Side chains at a nanobody interface with a DUF2175 domain-containing protein

The nanobody covers a surface of the DUF2175 domain-containing protein where strands and loops meet helices. The strands present phenylalanines, while the helices contribute leucines, a tyrosine and several charged side chains. All structures and changes in binding described here come from computation, and none has been measured.

Target sequence: MAQFKCYECSRDVNTGQKFTFTKKGSVHYDCFVSSKRKTIDPEKAEMLRTLSLILDSELTHLLNLLRISPEDEASKEIEKSKYKEIEKAAGETTRRIDEL

Starting nanobody: EVQLVESGGGLVQPGGSLRLSCAASGFDFYTYFESWVRQAPGKGLEWIGRIFGNGTTEYNPSLKSLVTISRDNSKNTLYLQMNSLRAEDTATYYCAKQSFFRLLYRGDEDEFDYWGQGTTVTVSS

In silico complex, binder last:
């Protein structure tokens, strides 16, 4: 199985941590936001803060969904649909941060 | 929306080679990675391999000597090179997208969120 490292800090990306993915590879949430904050134009700082809080919420939601273990098929379909929605949202939010 | 379109299938002789393509479009390409999967007539799905955004590949060990997966990021296109083809390689070949979030958050290697329509490869004299 491939081992993934954060491209900002070079440490492993582990289960239970918040992380996302860009064209550079995998990155811890905190590393991603901190790195972007260092280079952001001041007029975009509020947008970065807003998108970062949204991404934080989305990644936290994904972590919480992992703790649901539904047994019946209807509940499984609801969980599957929801985590696909949140995964897509997190990917879109990541992209918007990356493009600032 | 995410779209995957395979091409390059067809009839090929035993011992021959073939390169399949998968054109991808839609949202953030980097939060998903691609796999190639095939299904021979009357058989179940067989995972061929996958490629991650950093270019790292992983292959089904039984197929590793026969296949190479690559990507052209400028064209948003995934490739499957197959060599020394045999009759048992006759199948419908699919590209599919798997979520990095689901892989690394859940350890789920068996769920594919998006599929192409498939391209058929027939290996026959």
């Amino acid at each position: 199985m491939a081992q993934f490292k954060c491209y900002e800090c070079s440490r492993d990306v582990n289960t239970g941590q918040k992380f996302t993915f860009t064209k550079k590879g995998s990155v811890h949430y905190d590393c991603f936001v901190s790195s972007k904050r260092k280079t952001i134009d001041p007029e975009k700082a509020e947008m970065l803060r807003t998108l970062s809080l949204i991404l934080d919420s989305e990644l936290t939601h994904l972590l919480n969904l992992l703790r649901i273990s539904p047994e019946d098929e209807a509940s499984k379909e609801i969980e599957k649909s929801k985590y696909k929605e949140i995964e897509k949202a997190a990917g879109e939010t990541t992209r918007r941060i990356d493009e600032l | 929306e995410v779209q995957l379109v395979e091409s390059g299938g067809g009839l090929v002789q035993p011992g021959g080679s073939l390169r399949l393509s998968c054109a991808a479009s839609g949202f953030d390409f980097y939060t998903y990675f691609e796999s190639w999967v095939r299904q021979a007539p009357g058989k179940g799905l067989e995972w061929i391999g996958r490629i991650f955004g950093n270019g790292t590949t992983e292959y089904n060990p039984s197929l590793k000597s026969l296949v190479t997966i690559s990507r052209d990021n400028s064209k948003n296109t995934l490739y499957l090179q197959m060599n020394s083809l045999r009759a048992e390689d006759t199948a419908t070949y699919y590209c599919a997208k798997q979520s990095f979030f689901r892989l690394l958050y859940r350890g789920d290697e068996d769920e594919f969120d998006y599929w192409g329509q498939g391209t058929t490869v027939t290996v026959s004299s």

Each candidate is made from the working design, the best so far, and compared with it. Residues belong to the nanobody unless labelled as the target's, and numbering is sequential along each chain. CDR1, CDR2 and CDR3 are the nanobody's binding loops.

F101 in CDR3 rests against target F21, L59, L62, E87 and A90. What does F101L do?

Prediction: The substitution is expected to reduce affinity and is dropped. The candidate has no reliable modelled pose, so its contacts are unknown. Leucine is hydrophobic too, but may be too small to span this space between strand and helices.

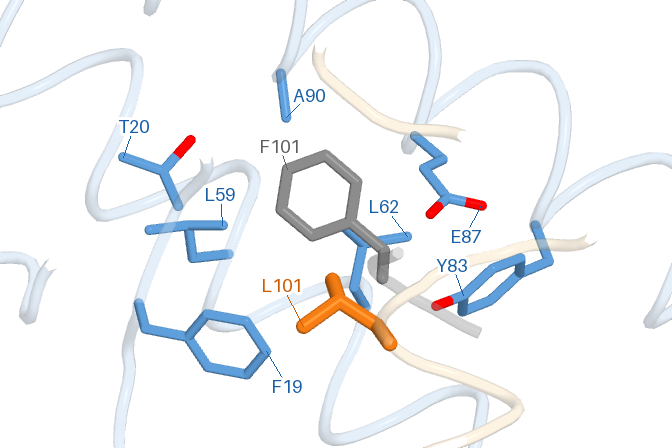
F101L is shown among target F19, L59, L62 and E87, with the old side chain gray, the new one orange and target residues blue. The close-ups each come from a single predicted structure, whose polar contacts are dashed; the text follows the consensus of the predictions, so the two can differ.

What if F101W puts a larger ring at that same site, while D108I replaces a CDR3 aspartate with no stable target contact?

Prediction: The modelled interaction gets stronger, and both substitutions enter the working design. W101 lies against target F19, T20, L59, L62, E87 and A90 and hydrogen-bonds to the backbone of target F19, whereas I108 only grazes target Y83. Tryptophan's broad ring and NH donor offer a likely explanation, though the two changes are not separated here.

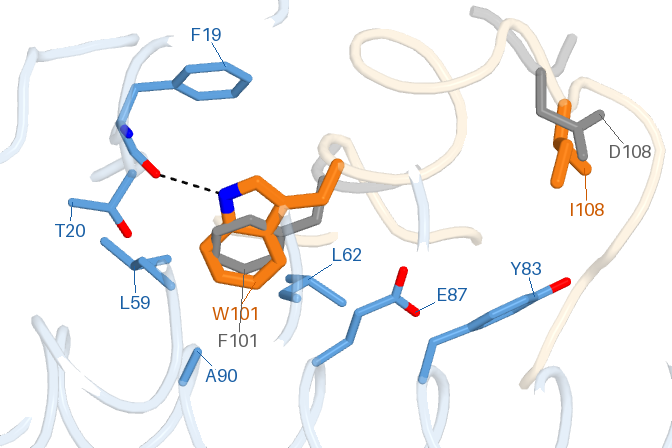
F101W and D108I are shown with target F19, T20, L59, L62 and Y83.

Y30 in CDR1 covers target F21, T22 and K23. R102 in CDR3 touches target L66, Y83 and K84 and forms a salt bridge with target E87. How do Y30A and R102L fare together?

Prediction: The candidate is far inferior by the score and is set aside. A30 reaches only target K23, and L102 only target Y83. Losing the aromatic surface, the charge pair or both could account for this.

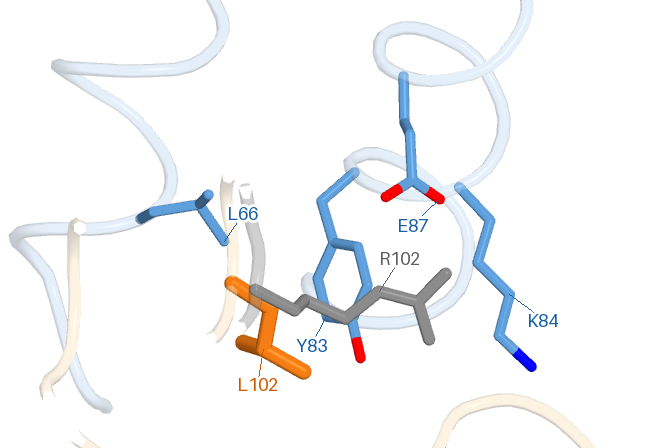
R102L is shown with target L66, Y83, K84 and E87.

In CDR3, S99 hydrogen-bonds to target E87, while Y105 bonds to the backbone of target Q17 and lies against target F19, L63 and L66. What follows from S99E with Y105I?

Prediction: The predicted effect is strongly negative, and the working design stands. No dependable pose emerges. Glutamate could repel target E87, and isoleucine lacks tyrosine's reach and hydroxyl, so either may be responsible.

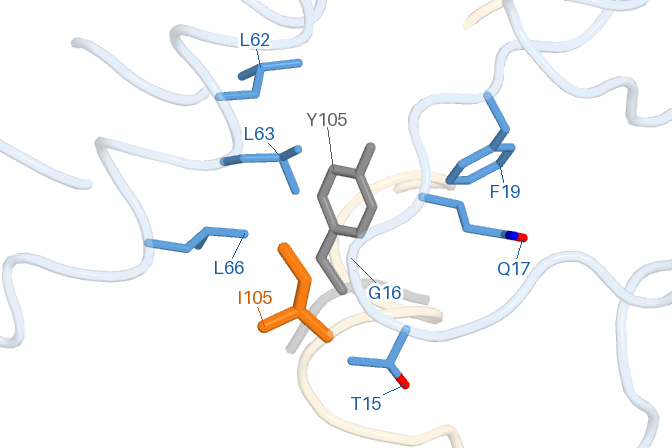
Y105I is shown with target Q17, F19, L63 and L66.

D28 in CDR1 just brushes target R95, and D113 in CDR3 sits against target K84. What happens with D28L and D113R?

Prediction: The pair is predicted to weaken binding greatly and is not kept. Its placement on the target is uncertain. Both substitutions remove negative charge near basic target residues, and R113 may also repel target K84.

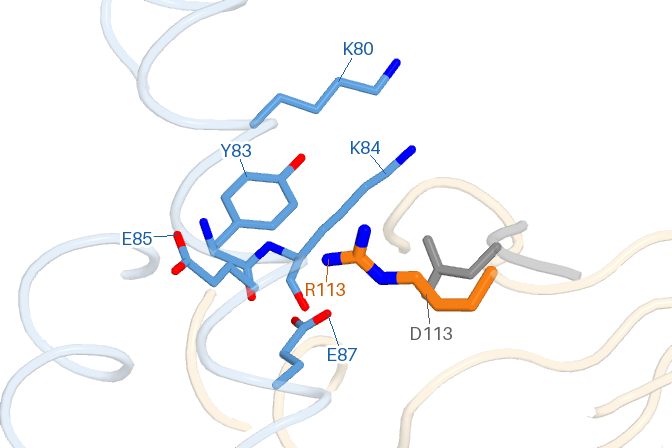
D113R is laid onto the earlier design's pose beside target K80, Y83, K84 and E87.

Y32 in CDR1 makes only light contact with target K84, E87 and K88. How does Y32T alone compare?

Prediction: The modelled interaction gets much weaker, so tyrosine stays. T32 merely grazes target E87, while T31 loses target F21 and R102 no longer lies against target E87. The ring may help position its neighbours, which would explain an effect larger than its own contacts suggest.

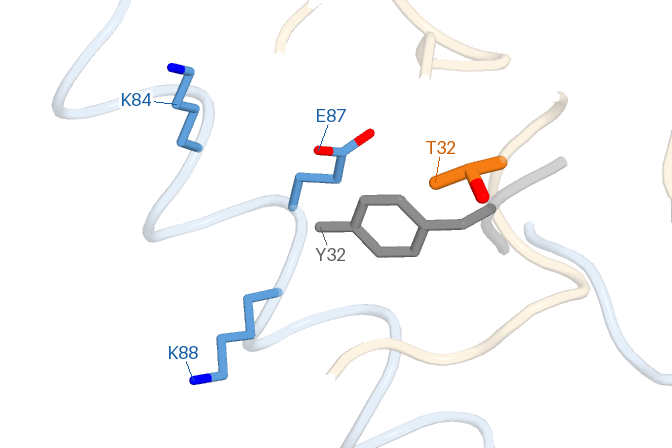
Y32T is shown with target K84, E87 and K88.

F29 in CDR1 lies on a helix at target G91 and E92. What comes of adding a hydroxyl through F29Y?

Prediction: This substitution is predicted to strengthen binding and joins the working design. Y29 keeps those contacts, reaches target K88 and R95, and hydrogen-bonds to target E92. Y32 also gains a bond to the backbone of target K88. Tyrosine probably suits the site because it preserves the ring while offering a donor to the nearby carboxylate.

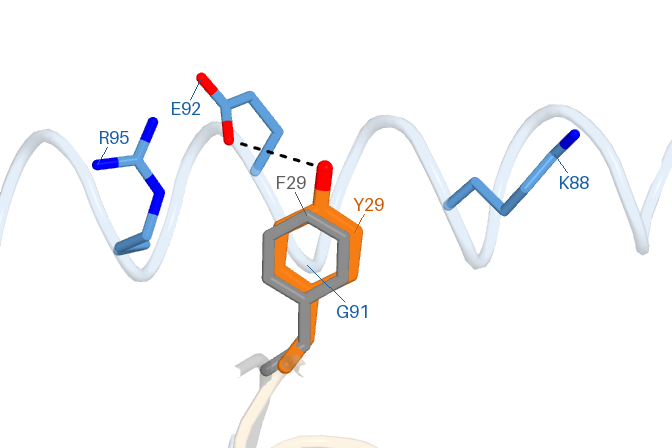
F29Y is shown with target K88, G91, E92 and R95.

T31 in CDR1 touches target F21 and G91, and R102 rests on target Y83 while pairing with target E87. What is the effect of T31F with R102H?

Prediction: Affinity is expected to be sharply reduced, and neither change is retained. F31 spreads onto target T20, E87 and A90, but H102 lacks the salt bridge and Y29 loses its bond to target E92. The bulky ring may displace CDR1, and the shorter, mostly neutral histidine is probably a poor substitute for arginine.

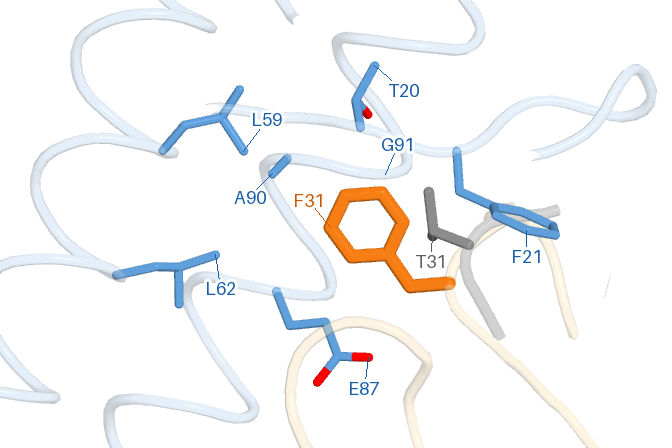
T31F is shown with target T20, F21, E87, A90 and G91.

Y30 still stretches across target F21, T22 and K23. What does Y30N do by itself?

Prediction: By the score, this candidate is far inferior, so Y30 remains. N30 touches only target T22, and F27 and Y32 lose interactions with target K88. A small amide apparently cannot replace a ring that covers the strand and may steady the rest of CDR1.

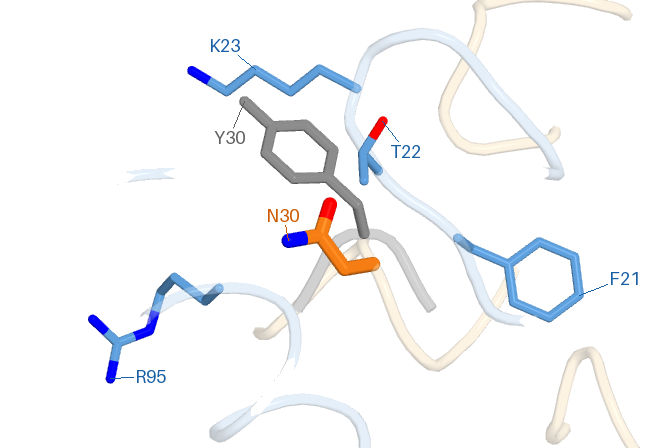
Y30N is shown with target F21, T22 and K23.

F100 in CDR3 meets target F4, F19, F21 and S26, while I108 now has no lasting contact. How does F100I fare alongside I108D, which restores the starting aspartate?

Prediction: The predicted effect is positive, and both are carried forward. I100 keeps the contacts with the target's phenylalanines, and D108 has no steady partner. L103 gains target A2 and L104 gains target T15, although other contacts disappear, including the bond from E58 to the backbone of target A2. Isoleucine may fit the aromatic cluster more comfortably, or aspartate may suit an exposed position, but the contacts do not settle it.

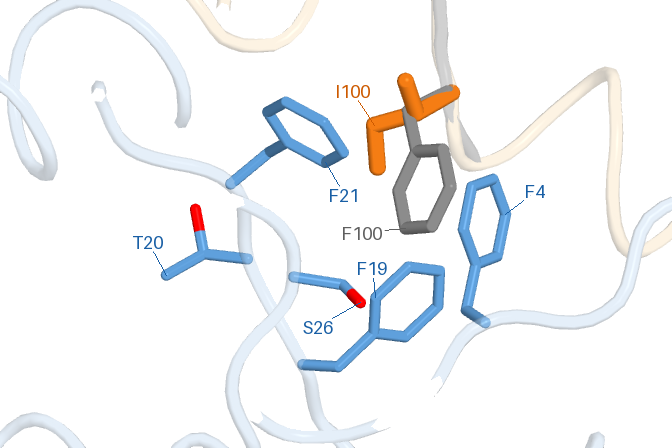
F100I is shown with target F4, F19, F21 and S26.

I100 now contacts target F4, F19 and F21, and its CDR3 neighbour L104 contacts target F4, T15 and F19. What do I100P and L104I bring?

Prediction: A much weaker modelled interaction results, leaving the working design unchanged. P100 retains only target F21, while I104 meets target F4, F19 and F21. Y30, T31 and F52 all lose target F21. Proline's constrained backbone or the branching of I104 may reshape the loop.

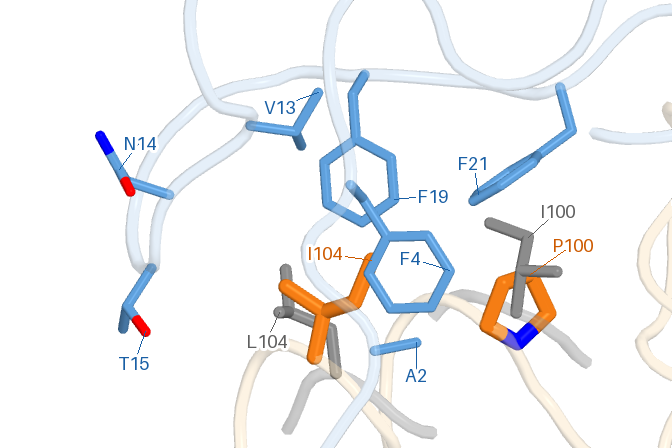
I100P and L104I are shown with target F4, T15, F19 and F21.

Y32 hydrogen-bonds to the backbone of target K88, and I100 sits among the target's phenylalanines. What happens with Y32A and I100E?

Prediction: The pair is expected to reduce affinity greatly and is discarded. The pose shifts, A32 has no stable contact, and Y29 loses target E92. E100 still touches target F4 and F21, where a charge is probably costly to bury. Removing the Y32 ring may also contribute, as Y32T suggests.

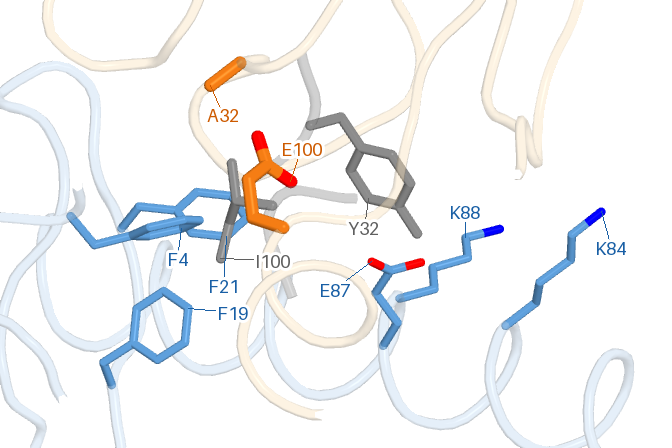
Y32A and I100E are shown with target F4, F19, F21 and K88.

N54 in CDR2 nestles against target F21, K23 and G25. How does N54Y change things?

Prediction: Its predicted effect is large and negative, so asparagine is kept. Y54 only skims target G25, while Y29 loses its bond to target E92 and T31 loses target G91. There may be too little room for a ring here without disturbing CDR1.

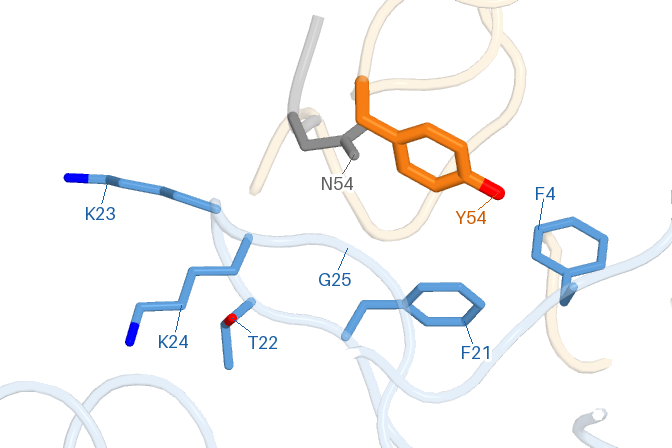
N54Y is shown with target F21, K23 and G25.

With Y32 bonded to the backbone of target K88 and L104 against target F4, T15 and F19, what do Y32R and L104D do?

Prediction: They are predicted to weaken binding severely and are left behind. The modelled pose is too uncertain to give contacts. Arginine could be repelled by target K84 and K88, while aspartate would bring charge to a largely nonpolar patch.

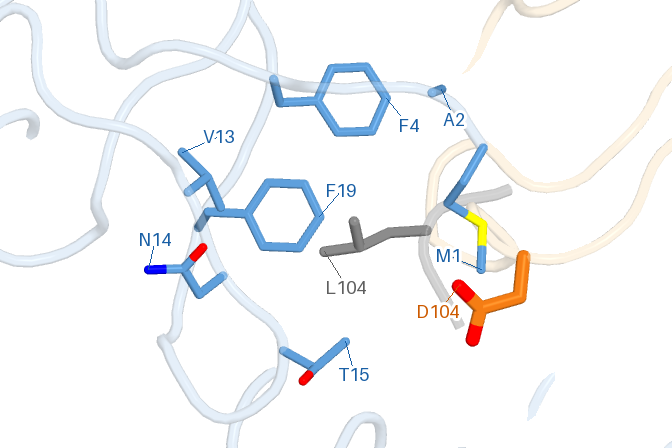
L104D is laid onto the earlier design's pose near target F4, T15 and F19.

T31 touches target F21 and G91, and F52 in CDR2 leans on target F4 and F21. Where does a candidate with T31K and F52V rank?

Prediction: It is far inferior by the score, and the working design holds. K31 keeps only target F21, V52 keeps only target F4, and Y29 loses its bond to target E92. Lysine may be too long for its site, and valine too short to bridge the target's rings.

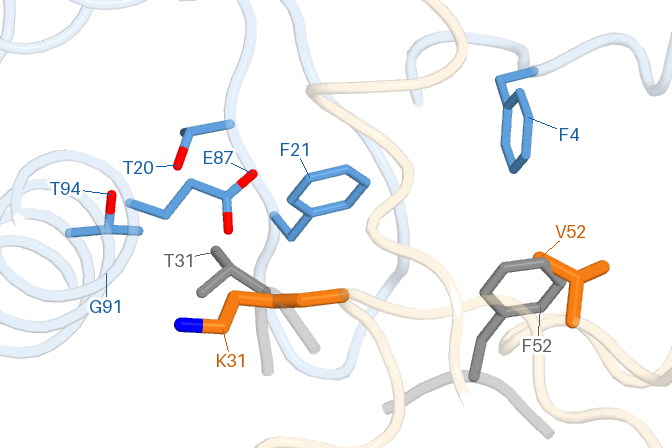
T31K and F52V are shown with target F4, F21 and G91.

R102 lies along target Y83 and pairs with target E87, while L103 in CDR3 touches target A2. What results from R102L with L103G?

Prediction: The modelled interaction becomes far weaker, so neither is adopted. L102 stays against target Y83 and gains a backbone hydrogen bond with it, but cannot form the salt bridge. G103 has no steady contact, and Y105 loses its bond to the backbone of target G16. Lost charge pairing and a looser loop are both plausible causes.

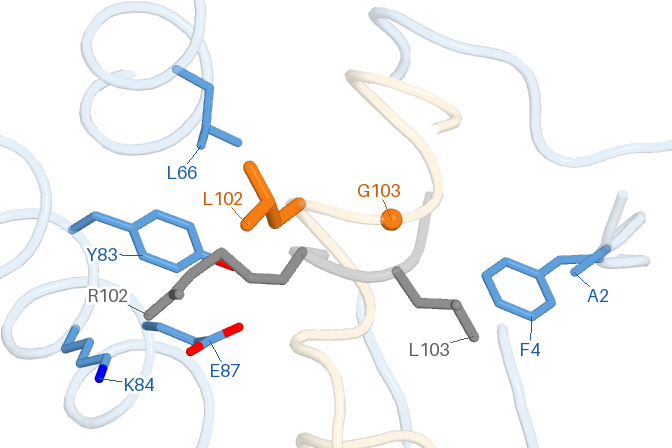
R102L and L103G are shown with target A2, Y83 and E87.

The best design overall carries F29Y, F100I and F101W. It is far superior to the start by the score, and its interface is predicted with confidence.

Final nanobody: EVQLVESGGGLVQPGGSLRLSCAASGFDYYTYFESWVRQAPGKGLEWIGRIFGNGTTEYNPSLKSLVTISRDNSKNTLYLQMNSLRAEDTATYYCAKQSIWRLLYRGDEDEFDYWGQGTTVTVSS

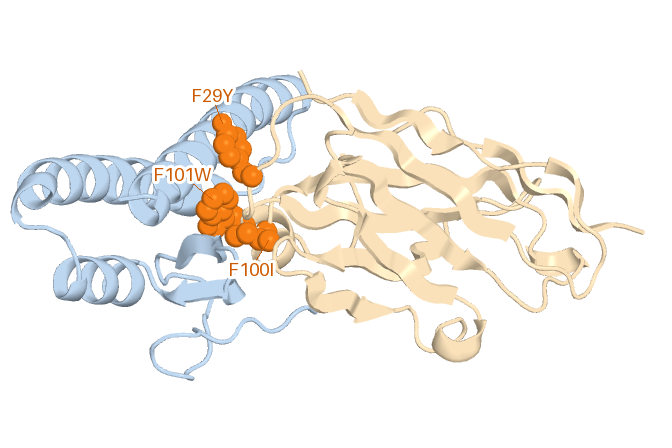
The whole final complex is shown with the target pale blue, the nanobody pale orange and side chains that differ from the start as orange spheres.

The predictions favor a hydrophobic centre over target F4, F19 and F21, supplied by F52, I100 and L104. Beside it, position 101 suits a large aromatic side chain, with tryptophan reaching target L59 and L62 while bonding to the strand's backbone. Around this centre, the favored design pairs S99 and R102 with target E87, sets Y105 against target L63 and L66, and keeps D113 near target K84. Most of these preferences rest on paired substitutions, so their individual weights are uncertain.

Single substitutions give the clearest guidance, favoring tyrosines at 29, 30 and 32, a compact asparagine over tyrosine at 54, and a ring over leucine at 101. More tentatively, the predictions argue against acidic side chains at 99, 100 or 104, long or bulky ones at 31, and proline at 100 or glycine at 103. They also disfavor candidates that remove the positive charge at 102 or reverse the negative charge at 113.